Student: How can an antibody grip a surface where greasy side chains sit among charged groups and exposed backbone? It has to cover the former while giving the latter partners to replace water. The target here is the XRE-family helix-turn-helix domain of a DNA-binding transcriptional regulator from Cyclobacteriaceae.

Target: MNSKEQFGNKLTELRKGRNLTQVQLAERSGLDRPYISGIEQGKRNVSLEVIAKLAQALEIEIKTFFEE

Starting antibody Fv: VH: EVQLVESGPALVKPTQTLTLTCSFSGFSLSDDITTFSWIRQPPGKALEWLALIMGSSTFKYITYSSSLKTRLTISKDTSKSQVVLTMTNMDPVDTATYYCARIEAEPDGSSDAIKLWGRGTLVTVSS VL: QPVLTQPPSASGTPGQRVTISCSGSSSNIGSYDVSWYQQVPGTAPKLLIYGNDERPSGVPDRFSGSKSATSASLAISGLQSEDEADYYCAAVQIGPKILFVFGGGTKLTVL

Predicted complex (target, then binder):
Amino acid sequence: MNSKEQFGNKLTELRKGRNLTQVQLAERSGLDRPYISGIEQGKRNVSLEVIAKLAQALEIEIKTFFEE
Amino acid sequence: EVQLVESGPALVKPTQTLTLTCSFSGFSLSDDITTFSWIRQPPGKALEWLALIMGSSTFKYITYSSSLKTRLTISKDTSKSQVVLTMTNMDPVDTATYYCARIEAEPDGSSDAIKLWGRGTLVTVSS
Amino acid sequence: QPVLTQPPSASGTPGQRVTISCSGSSSNIGSYDVSWYQQVPGTAPKLLIYGNDERPSGVPDRFSGSKSATSASLAISGLQSEDEADYYCAAVQIGPKILFVFGGGTKLTVL
Repeated sequence: MNSKEQFGNKLTELRKGRNLTQVQLAERSGLDRPYISGIEQGKRNVSLEVIAKLAQALEIEIKTFFEE
Repeated sequence: EVQLVESGPALVKPTQTLTLTCSFSGFSLSDDITTFSWIRQPPGKALEWLALIMGSSTFKYITYSSSLKTRLTISKDTSKSQVVLTMTNMDPVDTATYYCARIEAEPDGSSDAIKLWGRGTLVTVSS
Repeated sequence: QPVLTQPPSASGTPGQRVTISCSGSSSNIGSYDVSWYQQVPGTAPKLLIYGNDERPSGVPDRFSGSKSATSASLAISGLQSEDEADYYCAAVQIGPKILFVFGGGTKLTVL
């Protein structure tokens, strides 16, 4: 199951590229910080709703999570 | 028991606007974060996904079939427990059974699927 | 042409194993989980497989799903006459926004 780790690593990269802490991303996405930490550690799969919330909070297109 | 019931006209004339309502029951107003979709199926043909709406009063995400997006509008009214689909400029090729559906994910998240289908409502487009 | 490609038909005799393929791309089956739906003629579809290979309660274990790279497969072992139905795969199409997509469907005939 490398897909959870791949998404989590990409989320960390994109968040840090926007100079956001996990707390700030939680505030912008309406998710809680421990949940975001679990995603970034590769411990959680993400639903379509969570993917949409994160993309909107980061101001990116959905496909950006799945690009190199 | 959670139920989805589609309602709307059985017959529509070409060029008219179709409005379909999906009424849901068996859950409270606090369930407004539920994800809903519309799917259609022309007689004897394949399922075609039309639209999806997800989110709550503080977050809303809407997507449409690429080929039909200029003709479709989806909305959710949690106070009425309804999801509404509007499709403009109806044509005989739009004759189909229209299904309301609820999309759910398992607790681990990545398993989004249509777990509950309405019974469907046939819409015939004819003069 | 549907984004997900299924054979238009399949057939088998009672007791056989039948497989139905669903071919996609890295931007759909390769990126997100696949689900399968059974539709008996004249009825609404019902969920048969979610999460590539998980069965909801009430679906017999002779139905199984799998996924490899950009393709998915539904297998029906111990084929029975009531399995005669249309079968659809579905996936998420990743792009600027989230889209849901169905395969073209496979009509399974039990001979």

Tutor: Every structure and binding effect we discuss is computed, not measured. Numbering runs sequentially along each chain. Antibody residues are marked heavy or light, and all others are the target's.

Initially, heavy M54 and light Y32, V92 and I98 surround target L48. Heavy CDR2 lies along the helix bearing A52 and Q56, heavy CDR3 meets the loop around N45, and light CDR3 covers I62, K63 and F66. Each variant is built on the best design so far, the reference, and compared with it.

Student: What do light I94->P and G95->A do?

Tutor: The variant ranks worse. Light I94 originally rests against I62, K63 and F66, while light G95 makes a backbone hydrogen bond with K63. Now the antibody docks differently: proline only grazes N45 and F66, and alanine meets S3. Both mutations restrict the backbone, which may distort light CDR3.

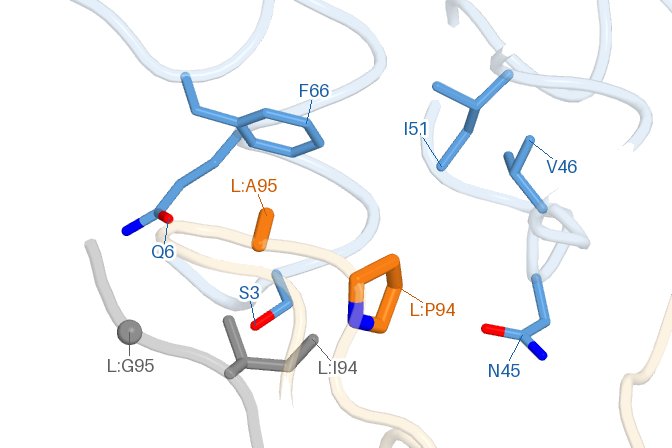
Light I94->P and G95->A near target S3, N45 and F66, with old side chains gray, new ones orange and target residues blue. Each close-up shows one of several predicted models, with close polar atoms joined by dashes; only those that persist from model to model count as bonds in the text.

Student: And light I94->E alone?

Tutor: Predicted affinity falls. Glutamate keeps F66 but loses I62 and K63 as the antibody moves. A carboxylate probably suits this largely nonpolar patch poorly.

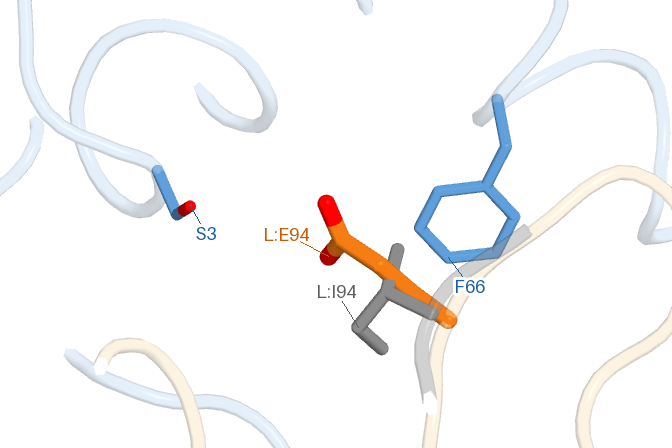
Light I94->E with target S3 and F66.

Student: What about heavy Y61->N and D112->E with light G95->K?

Tutor: That is predicted to bind more weakly. Heavy 61 moves from A52 to I62, and light 95 gives up its backbone bond to K63, merely brushing Q6 and F66. Heavy E112 preserves aspartate's contacts with S47 and L48, including the hydrogen bond to L48's backbone. No single mutation can be blamed.

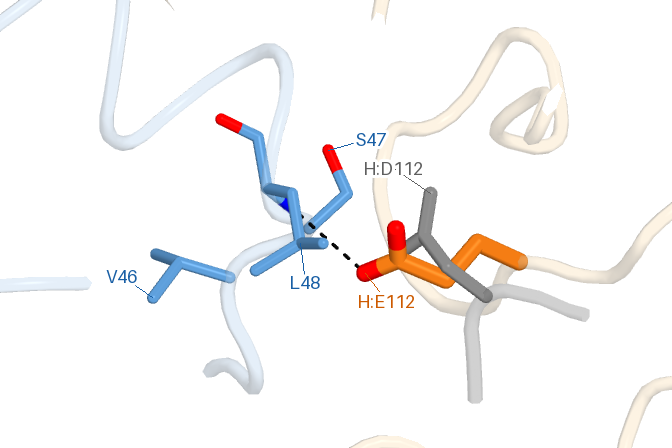
Heavy D112->E with target V46, S47 and L48.

Student: How do heavy F59->L and light P96->S fare?

Tutor: They rank about the same, so the start remains the reference. Leucine keeps Q56 but exchanges A52 and K53 for E61. Serine loses proline's contact with E61 and backbone bond to I62. New contacts after repositioning, such as heavy T35 against L48, may compensate.

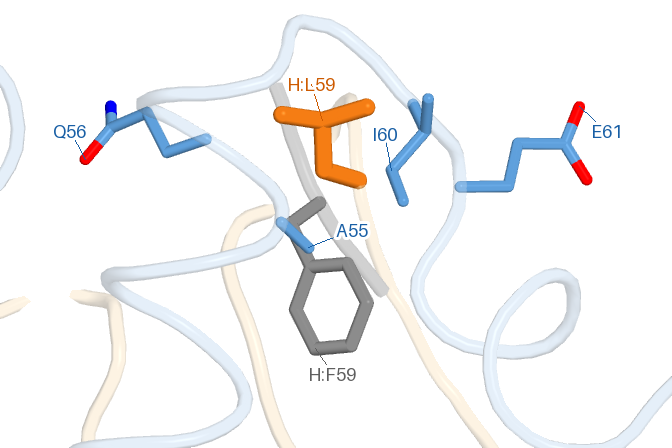
Heavy F59->L with target A55, Q56 and E61.

Student: And heavy T34->R with light P96->E?

Tutor: Predicted affinity rises, and this becomes the reference. Heavy 34, in CDR1, goes from having no steady partner to a salt bridge with E49. Light E96 retains the backbone bond to I62, though it brings negative charge near E61. The salt bridge plausibly outweighs that repulsion, but neither mutation is tested alone.

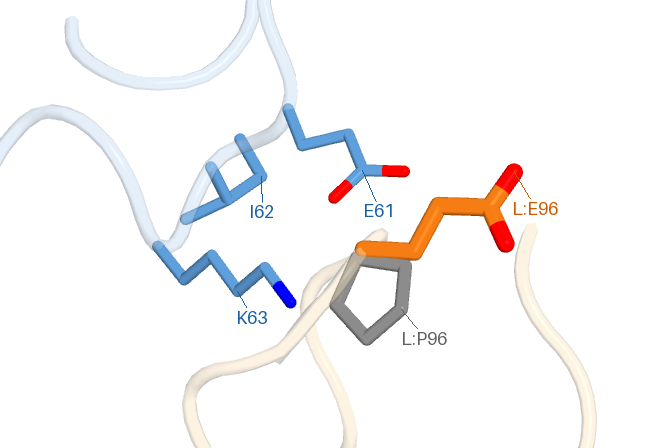
Light P96->E with target E61, I62 and K63.

Student: What happens with heavy S110->D?

Tutor: The modelled interaction gets weaker. Aspartate lies against N45 just as serine does, while light Y32 loses I51. The contacts explain little, though a charge without a partner may be costly to pull from water.

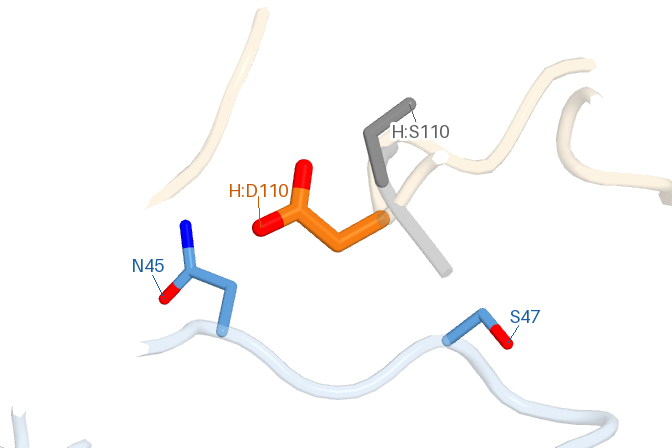
Heavy S110->D with target N45 and S47.

Student: And heavy Y61->F?

Tutor: It ranks far worse. Without its hydroxyl, the ring moves from A52 to I62 and the antibody slides. Light Y32 loses its hydrogen bond to V46's backbone and its packing against L48, and light S31 leaves F66. The hydroxyl has no evident target partner, so its role may be indirect.

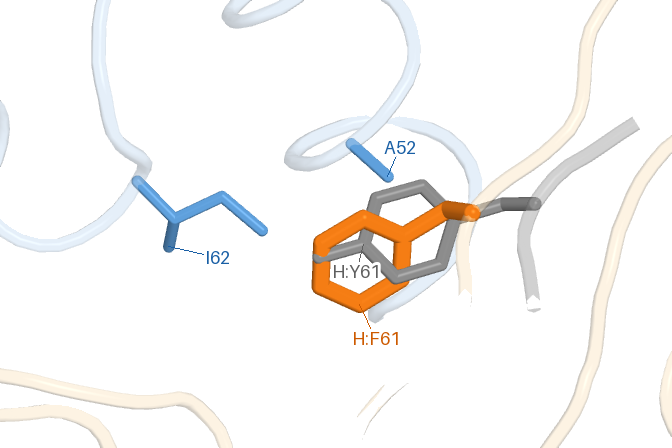
Heavy Y61->F with target A52 and I62.

Student: What of heavy F59->M with heavy Y61->I?

Tutor: Predicted affinity falls sharply. Both positions leave A52 for I62, with methionine also touching A55 and Q56. Light Y32 again loses its bond to V46. Each replacement of heavy Y61 has come with a displaced antibody, suggesting that tyrosine helps set the docking geometry.

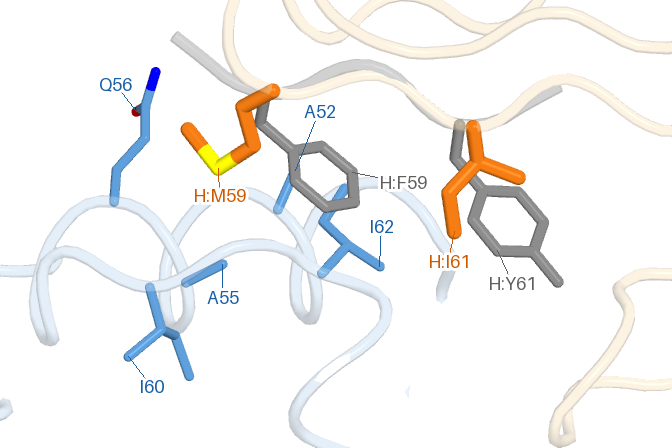
Heavy F59->M and Y61->I with target A52, A55, Q56 and I62.

Student: How about heavy A105->P and S110->R with light I94->V?

Tutor: Predicted binding is essentially unchanged, and the reference stays. Heavy 105 loses only a glancing contact with S47, and arginine meets N45 as serine does. Valine still reaches I62, K63 and F66, so a smaller branched hydrophobe seems acceptable there.

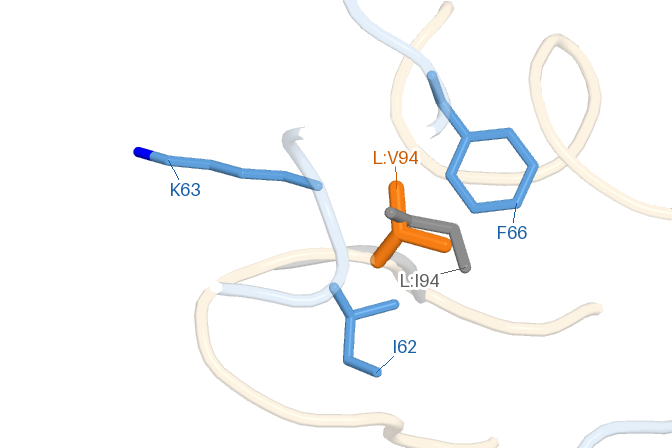
Light I94->V with target I62, K63 and F66.

Student: And light V92->F?

Tutor: By the model, it is less likely to bind. Phenylalanine touches L48 as valine does, but light Y32 loses I51 and its bond to V46, and light S31 loses F66. The larger ring probably crowds light CDR1 away from the target.

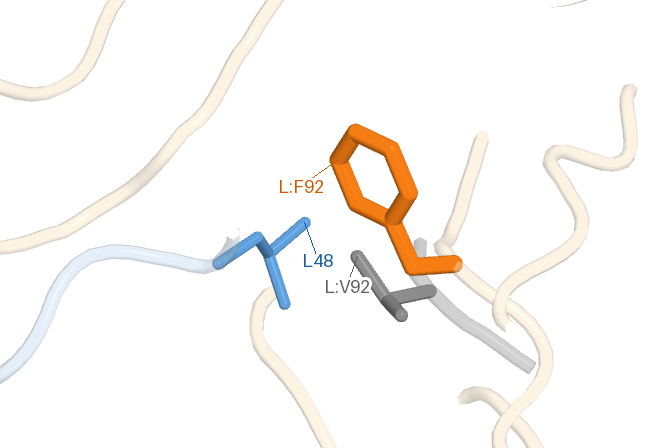
Light V92->F with target L48.

Student: What do heavy F59->L and D112->E do together?

Tutor: The variant ranks far worse. In the reference, these positions hold the A52 helix and L48's backbone. With both changed, the antibody cannot be placed reliably, so there are no trustworthy new contacts to explain the result.

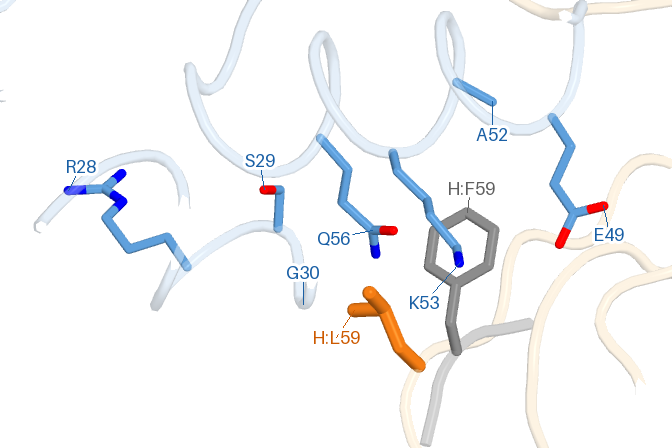
Heavy F59->L with target residues including A52, K53 and Q56.

Student: What about heavy D32->E, G109->S and S110->D?

Tutor: This is predicted to bind more tightly and becomes the reference. Heavy 109 trades a backbone bond with S47 for one with N45, and heavy D110 keeps N45 while adding a salt bridge to R44. Heavy 32 has no steady contact either way. As the antibody resettles, heavy I33 gains A52 and K53.

Heavy S110->D alone ranks worse, so context matters. The neighbouring serine may reshape the loop so that aspartate finds a partner.

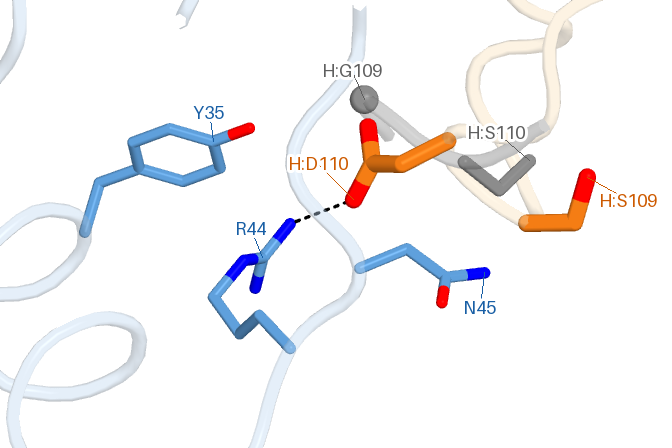
Heavy G109->S and S110->D with target Y35, R44 and N45.

Student: And heavy D110->Q?

Tutor: It ranks about level, so aspartate stays. Glutamine gives up the R44 salt bridge but forms hydrogen bonds with N45 and S47, while heavy S111 and light D33 lose theirs to N45. One polar network apparently substitutes for another.

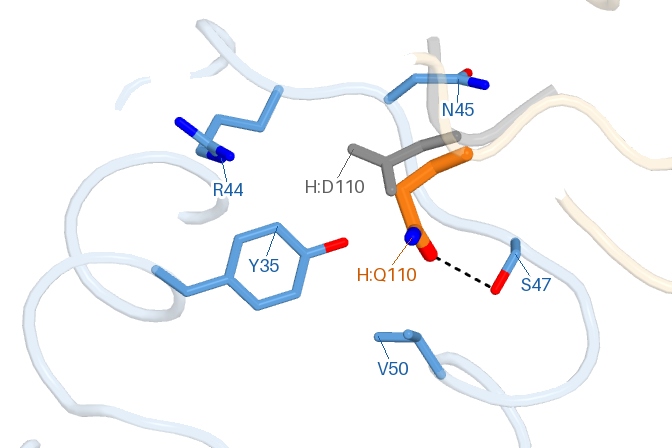
Heavy D110->Q with target R44, N45 and S47.

Student: What does heavy F59->L do by itself?

Tutor: Predicted affinity holds steady, and phenylalanine is kept. The ring touches A52, Q56 and I62 in this reference, whereas leucine touches Q56 and E61. Heavy T58 loses a hydrogen bond to Q56 and heavy D110 gains one to Y35, perhaps an even trade.

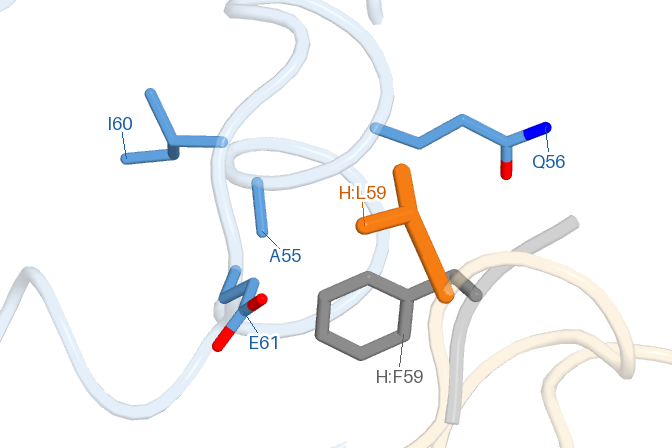
Heavy F59->L with target Q56, I60 and E61.

Student: And heavy T35->M with heavy D112->N?

Tutor: The modelled interaction gets much weaker. Threonine's hydrogen bonds to E49 disappear, as does aspartate's to L48's backbone, and both replacements simply lean against L48. Methionine lacks a hydroxyl, and asparagine generally attracts a backbone NH less than a carboxylate does, so either loss could matter.

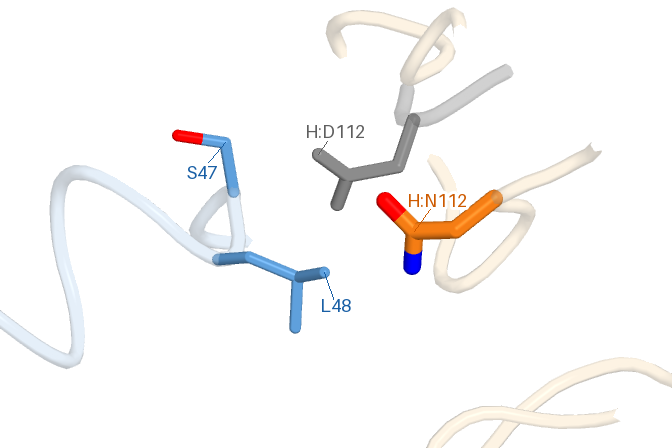
Heavy D112->N with target S47 and L48.

Student: How does heavy M54->I fare?

Tutor: It ranks better and is the new reference. Methionine touches L48 and A52; isoleucine keeps just L48, and heavy D110 gains a hydrogen bond to Y35. A stiffer, branched side chain may fit L48 with less loss of freedom, though the contacts do not settle that.

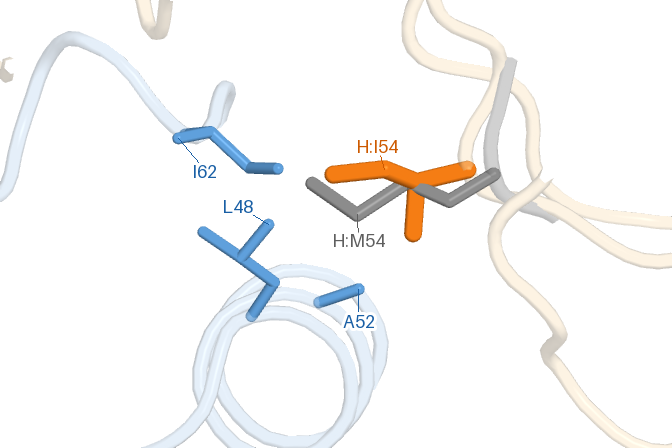
Heavy M54->I with target L48, A52 and I62.

Student: What about heavy I33->D with light E96->W?

Tutor: That is far less likely to bind, by the model. Isoleucine lies across E49, A52 and K53, whereas aspartate only skims E49. Light 96 goes from grazing K63 to resting on E61, and heavy F59 loses A55 and I62. Replacing the helix's nonpolar cover with an acid near E49 is a plausible cause, but tryptophan may contribute.

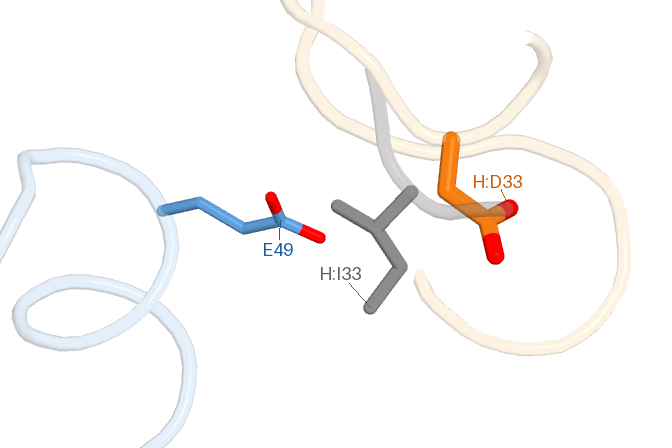
Heavy I33->D with target E49.

Student: And heavy R102->G and S109->P with light I94->T?

Tutor: Predicted affinity drops steeply. Glycine removes heavy R102's salt bridge to E49, and proline, which lacks a backbone NH, loses serine's bond to N45. Threonine keeps F66 and adds I62. In the altered docking, heavy R34 pairs with E49 again but approaches the positive K53. The lost polar links probably matter, although their effects cannot be separated.

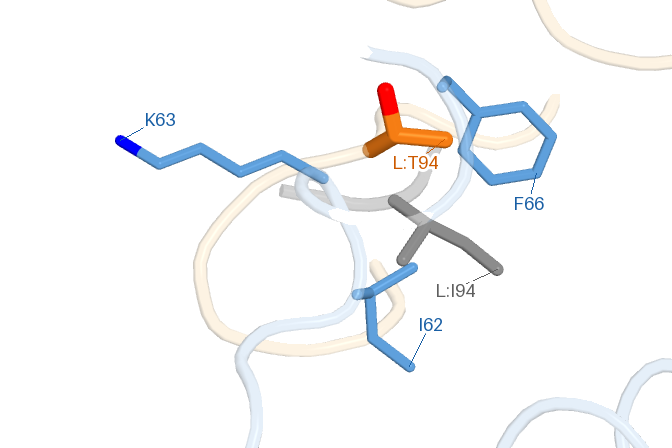
Light I94->T with target I62, K63 and F66.

Student: Which design is best overall?

Tutor: The one carrying heavy D32->E, T34->R, M54->I, G109->S and S110->D, plus light P96->E. It ranks far better than the start, and its interface is predicted with confidence.

Final sequence: VH: EVQLVESGPALVKPTQTLTLTCSFSGFSLSDEIRTFSWIRQPPGKALEWLALIIGSSTFKYITYSSSLKTRLTISKDTSKSQVVLTMTNMDPVDTATYYCARIEAEPDSDSDAIKLWGRGTLVTVSS VL: QPVLTQPPSASGTPGQRVTISCSGSSSNIGSYDVSWYQQVPGTAPKLLIYGNDERPSGVPDRFSGSKSATSASLAISGLQSEDEADYYCAAVQIGEKILFVFGGGTKLTVL

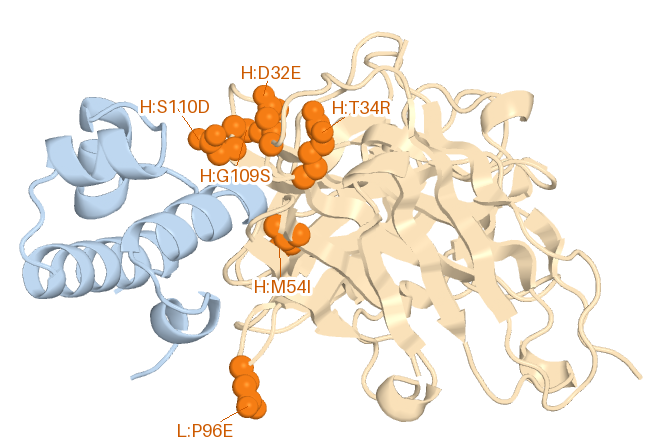
The final complex, with the target pale blue, the antibody pale orange and side chains that differ from the start as orange spheres.

Student: So what does this target want from a binder?

Tutor: The predictions favor compact, branched hydrophobes around L48, supplied by heavy I54 and light V92 and I98. They also favor nonpolar cover from heavy I33 and F59 along the A52 helix, heavy Y61 at I62, and light I94 at F66. Leucine can serve at heavy 59, and apparently valine at light 94.

Around that core, they favor well-placed polar partners. Heavy D112 bonds to L48's backbone, and heavy R102 and T35 engage E49; heavy R34's salt bridge is absent from the final interface. Heavy S109 and S111 and light D33 bond to N45. Heavy D110 meets R44 and Y35 in the accompanying loop arrangement, where glutamine does about as well.

They disfavor bulk at light 92, glutamate at light 94 and replacing heavy Y61, even with phenylalanine. Less certainly, because these come in combinations, they disfavor an acid at heavy 33, proline at light 94 or heavy 109, and replacing heavy T35, R102 or D112.